Biochemist: The target is the energy transducer TonB from Maribacter sp., possibly just one domain of it: LKMEYQGKISTMFKINEDGSIGNIKTKGRYKILEEEAIRIIKLLPKLQPGLINGEPKKIPFSIPIIFTLH

The starting design is a 92-residue minibinder: QRRRLSRAERDRVARAILRSLEDGAFGHPPDLDPRQAAAIRAVLIYRFAEEMVRRAGDREALRRAEEFFRRVVERGGFPARTPEELLALVQQ

The two are predicted to dock like this:
């Protein structure tokens, strides 16, 4: 099997006030790759929350993912 | 019904996430303290590198993550040795 996937997945998630990861959203050309990216991000352990003006807040983050064919 | 990814394809997705973080493709709000943002990015790199060790034995990924972690610690002047210590310190 050869992999023909090429492109970009826009990946976003939030770190909640308790450090848990939630609100995972993706957009890309191939749903099967989006589903795998979501699964991998869900494996992350709880992190500490981000602080805005000293207060824990739900903070959005993004990681654009670039694939190249091989 | 729907195609499944092979193990190699799944590993490639995980590696691509790690590479994006390493290359600075990491978005966060502008009002998040830059030191916190850098620490969170370093910890994410570290956690995904650990996953690459588990999946594929990719110890070079972990070595790169440790180097990135060390640079963040040094630039910030943190006496952190673990990801948990780093995150706790940047919030003081």

Where do they meet?

Structural biologist: Binder helix 1 lies against target A37, I40, I65 and F67. The following loop runs along the target strand from I59 to P64, while helices 2 and 4 reach target L44 to L51. All structures and binding outcomes here are computed, not measured. Each step is compared with the current lead, initially the starting design, and mutations always refer to the binder.

Biochemist: Take R3H+R55N. R3, in a loop, touches target L1 and I32 and hydrogen-bonds to Y5. R55, in helix 2, forms a salt bridge with target E36, near R39.

Structural biologist: The pair is expected to reduce affinity. H3 only grazes target I32, and N55 has no steady contact. The shorter side chains probably cannot reach their polar partners.

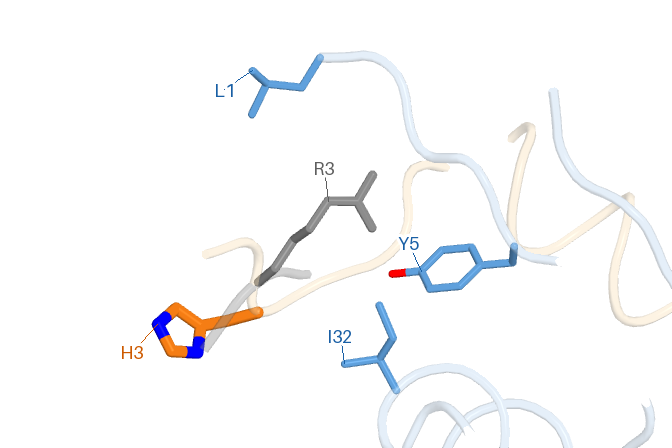
R3H beside target L1, Y5 and I32, with the old side chain gray, the new one orange and target residues blue. These views use one predicted model apiece and draw its polar contacts as dashes; the text goes by what most predictions agree on, which may be fewer bonds.

Biochemist: What about R12N+P29W? R12, in helix 1, brushes target F67 and H70, and loop residue P29 rests on target I59 and P60.

Structural biologist: That is predicted to be very damaging. N12 skims target H70, W29 moves onto target F61, and the binder shifts, with its H28 and L32 losing F61. The bulky indole may disturb the loop.

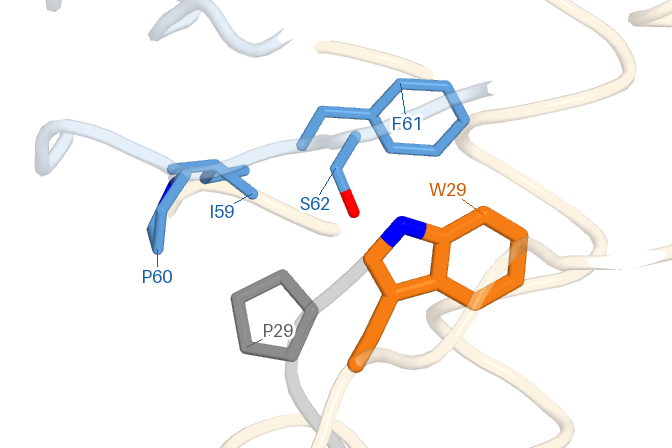
P29W with target I59, P60, F61 and S62.

Biochemist: And A25E+P29L? In that same loop, A25 lies against target P64, and P29 against I59 and P60.

Structural biologist: Affinity is expected to fall sharply. E25 hardly meets target S62 and P64, and L29 only brushes P60. Leucine is hydrophobic too, but may not hold the backbone as proline does.

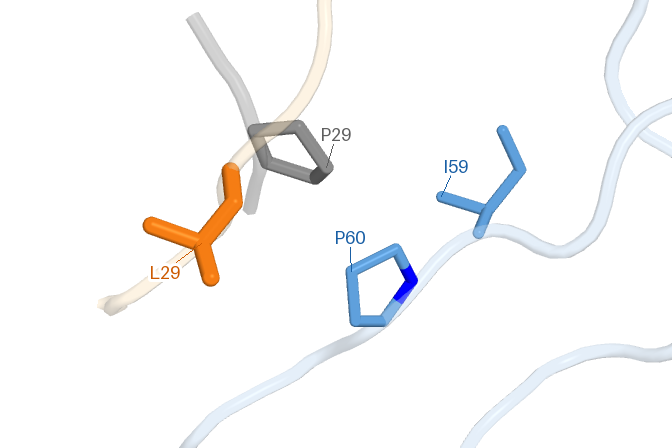
P29L with target I59 and P60.

Biochemist: In I17T+H28F, helix 1 residue I17 starts among target A37, I40 and I65, and loop residue H28 on target F61.

Structural biologist: These are predicted to be highly damaging together. F28 keeps target F61, but T17 retains only I65. A smaller, polar threonine probably suits this hydrophobic patch poorly.

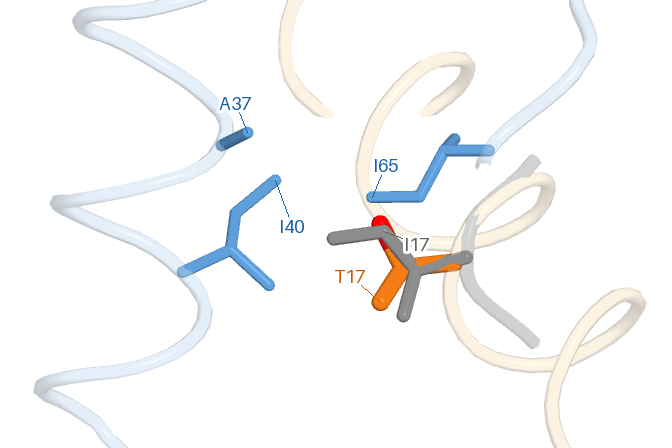
I17T with target A37, I40 and I65.

Biochemist: How about D31L+Q91Y? Loop residue D31 touches target I52. Q91, in helix 4, contacts target Q48 and L51 and hydrogen-bonds to the P49 backbone.

Structural biologist: The step is expected to reduce affinity greatly. L31 finds no stable partner, and Y91 keeps only target Q48. Losing the glutamine's hydrogen bond may loosen this edge.

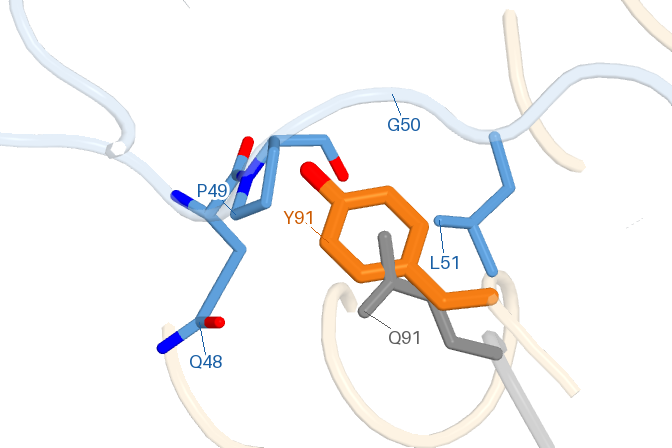
Q91Y with target Q48, P49, G50 and L51.

Biochemist: Consider H28F+F48L. H28 sits on target F61, and F48, in helix 2, covers target I40 and L44.

Structural biologist: It is predicted to be severely damaging. F28 stays on target F61, while L48 scarcely reaches I40 and L44, perhaps leaving a gap. H28F could also contribute, since both steps containing it pull binder L32 off target F61.

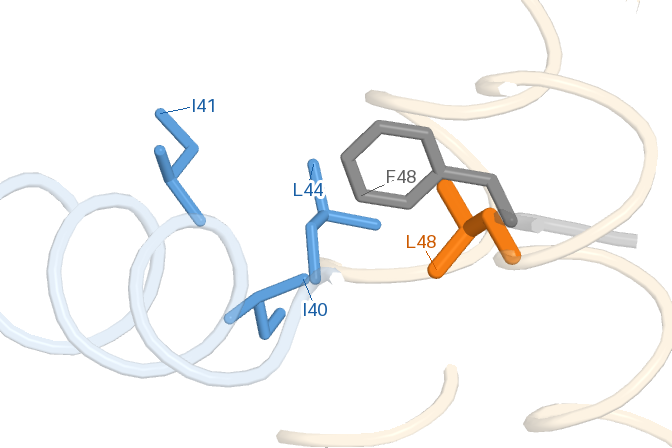
F48L with target I40, I41 and L44.

Biochemist: What of P29G+Q91R, replacing the proline on target I59 and P60 and the glutamine along target Q48, P49 and L51?

Structural biologist: They are expected to reduce affinity steeply. G29 makes a backbone hydrogen bond with target P60. R91 makes one with target L51 and touches P49 and G50. These gains may not repay the lost proline packing and a floppier loop.

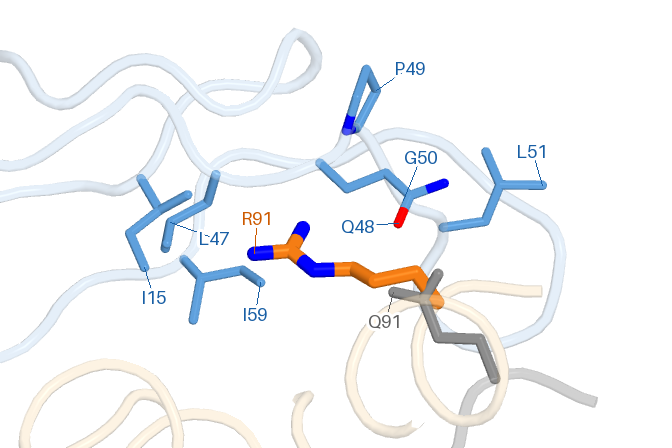
Q91R with target I15, L47, Q48, P49, G50, L51 and I59.

Biochemist: Now A25E+G27S. A25 touches target P64, and G27 shares a backbone hydrogen bond with target S62.

Structural biologist: This is expected to enhance affinity, and it becomes the current lead. E25 stays on target P64, and S27 keeps the bond while adding packing against S62. Binder S20 gains a hydrogen bond to the target I66 backbone, though binder R55 loses its salt bridge. Serine may steady the loop, but neither mutation is tested alone.

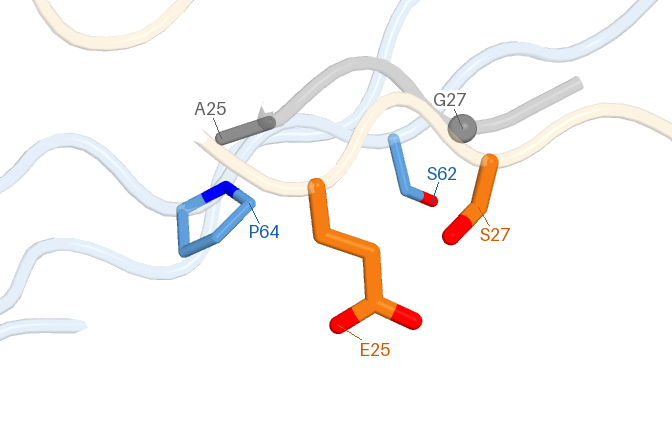
G27S and A25E with target S62 and P64.

Biochemist: On that lead, take L44F+L87F. Binder L44, in helix 2, meets target F13 and L47. Binder L87, in helix 4, meets target Q48.

Structural biologist: The combination is predicted to be strongly damaging. F44 touches target F13, I15, I21 and L44, and F87 touches target I15, G19 and L47. Yet binder E25, D31 and Q36 lose contacts, so the rings may wedge other parts of the interface apart.

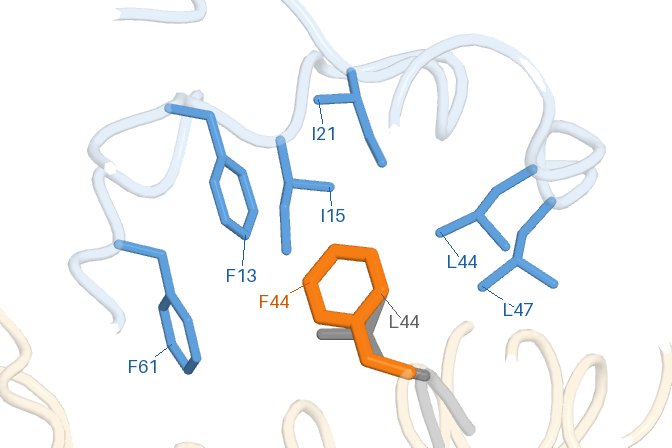
L44F with target F13, I15, I21, L44, L47 and F61.

Biochemist: And L21I+P29G? L21, in helix 1, lies on target I63, and P29 on I59 and P60.

Structural biologist: Affinity is expected to drop a long way. I21 keeps target I63, and G29 again bonds to the P60 backbone. With little else changing, the missing proline is a plausible cause.

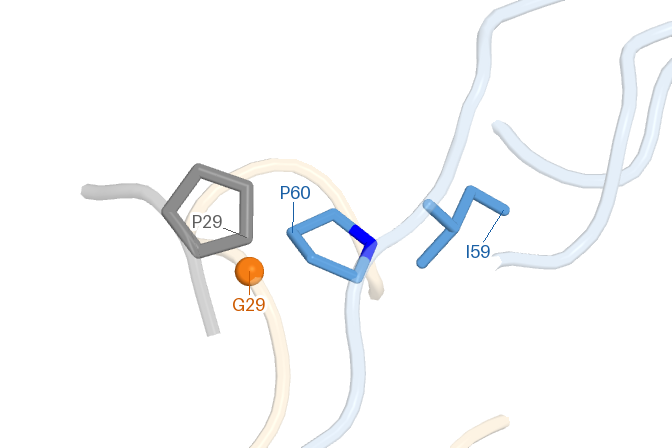
P29G with target I59 and P60.

Biochemist: Suppose those same residues, on target I63 and on I59 and P60, become L21F+P29G.

Structural biologist: That too is predicted to be very damaging. F21 adds target F13 and G29 bonds to P60, but binder Q36 and Q91 stop packing on target L51. The shared P29G may obscure any effect of position 21.

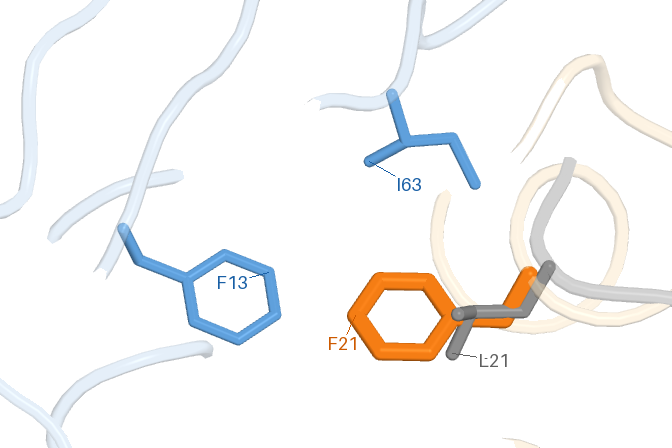
L21F with target F13 and I63.

Biochemist: What happens with A16G+P29S? A16, in helix 1, rests on target F67, and P29 on I59 and P60.

Structural biologist: The pair is expected to reduce affinity heavily. The binder shifts, G16 only skims target F67, T68 and L69, and S29 grazes S62. Both mutations remove nonpolar contact and probably add flexibility.

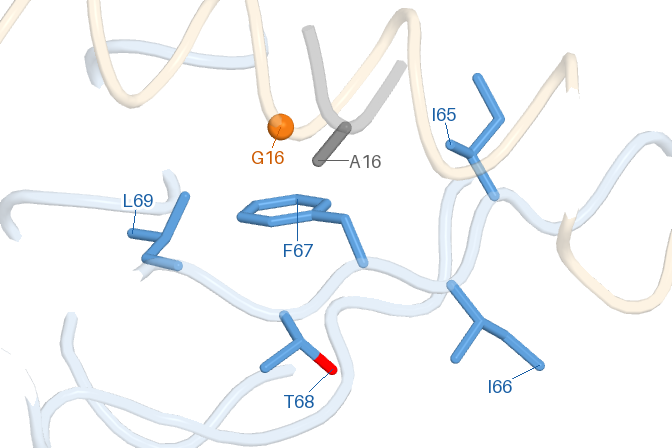
A16G with target I65, I66, F67, T68 and L69.

Biochemist: Then R3Y+I45V? R3 now only brushes target Y5 and I32, and I45, in helix 2, has no steady target contact.

Structural biologist: This is predicted to be advantageous, and it is carried forward as the current lead. Y3 grazes target L1 and I32, and V45 stays off the interface, so their own contacts do not explain the result. Binder A14, S20 and R47 gain packing on target I40, I65 and L47 respectively, which suggests subtle reseating.

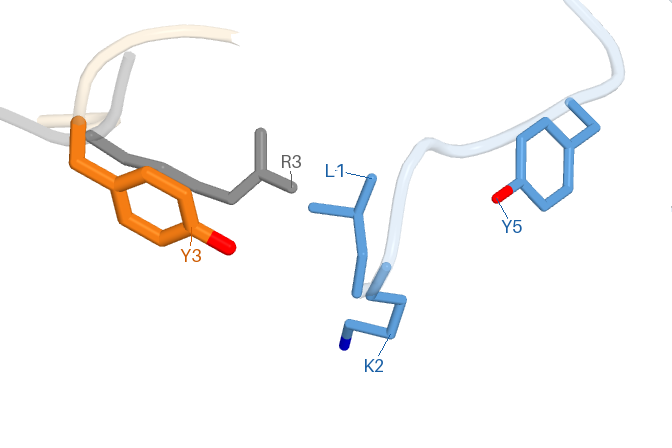
R3Y with target L1, K2 and Y5.

Biochemist: Take R12E+R55P. Here R12 hydrogen-bonds to the target H70 backbone, and R55 sits near the like-charged target R39.

Structural biologist: It is expected to reduce affinity. E12 trades the bond for contact with target L69, and P55 has no steady partner. Proline may distort helix 2, offsetting any relief from repulsion.

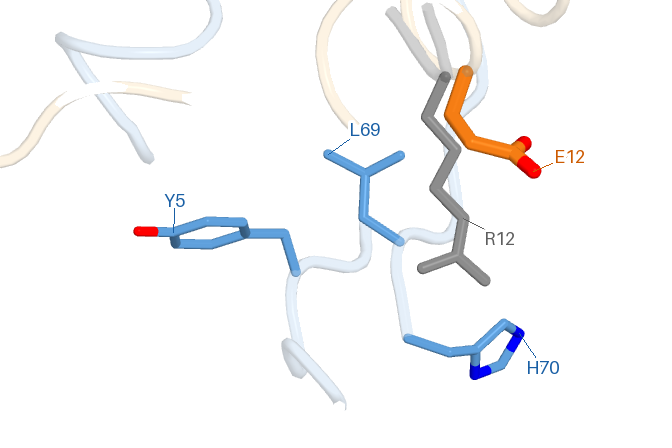
R12E with target Y5, L69 and H70.

Biochemist: And R10K+V43M? R10, in helix 1, lies on target E36 near R39. V43, in helix 2, hardly reaches target L47.

Structural biologist: These are predicted to be tolerated, with affinity about unchanged, so the current lead stands. K10 preserves the charge and contacts, and M43 reaches target L47 and Q48. Binder R55 regains its salt bridge while binder A14 loses target I40, so gains and losses may cancel.

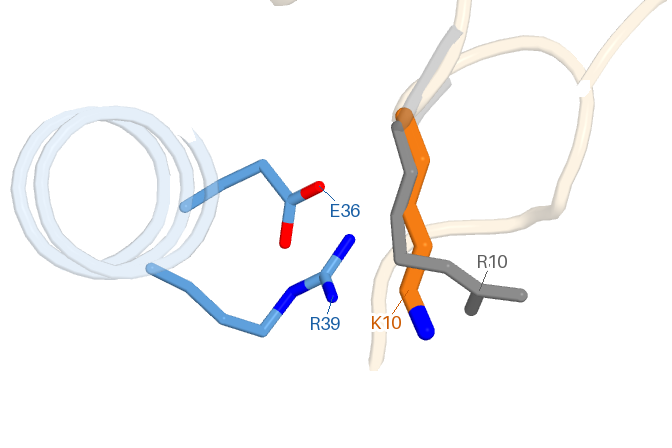
R10K with target E36 and R39.

Biochemist: What about E9D+P29I? E9, in helix 1, touches target M3, and P29 still rests on I59 and P60.

Structural biologist: The step is predicted to be severely damaging. D9 leaves target M3 and only brushes L69 and H70. I29 keeps both of proline's partners, hinting that proline's backbone constraint matters beyond its packing, though E9D may share the cost.

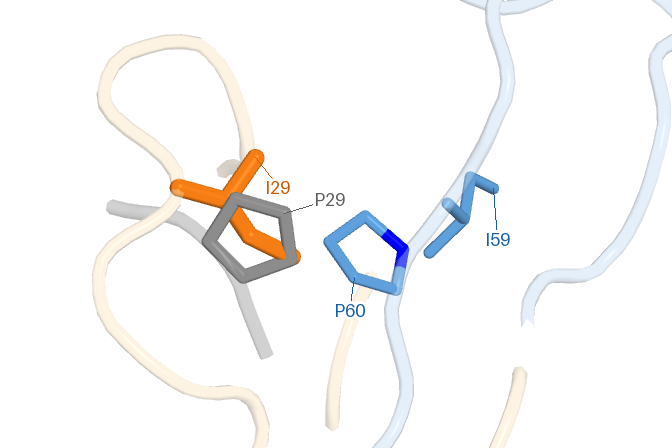
P29I with target I59 and P60.

Biochemist: Which design comes out best overall?

Structural biologist: The one carrying R3Y+A25E+G27S+I45V. Its modelled interface is confident, and its predicted affinity is far above the start's. Its sequence is: QRYRLSRAERDRVARAILRSLEDGEFSHPPDLDPRQAAAIRAVLVYRFAEEMVRRAGDREALRRAEEFFRRVVERGGFPARTPEELLALVQQ

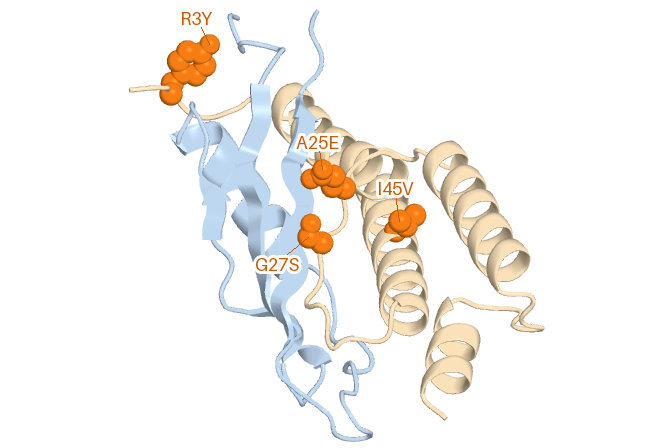
The final complex, with the target pale blue, the binder pale orange and side chains that differ from the start as orange spheres.

Biochemist: So what does this target want from a binder?

Structural biologist: The predictions favor hydrophobic coverage of target A37, I40, L44, I63, I65 and F67, supplied by binder V13, A16, I17, L21 and aromatic F48. They favor a loop that follows the target strand, with binder F26, H28 and L32 around F61, a small S27 bonded to S62, and proline at 29 on I59 and P60. At the edges, they favor binder R12 bonding to target H70, and binder Q36 and Q91 bonding to the target backbone at L51 and P49. Binder position 10 appears to accept arginine or lysine.

Every mutation comes paired, so individual roles remain inferences. Still, the predictions argue against replacing binder P29, shrinking its hydrophobic contacts, putting proline at 55, or enlarging both binder L44 and L87. Added contacts seem of little use when they displace existing ones.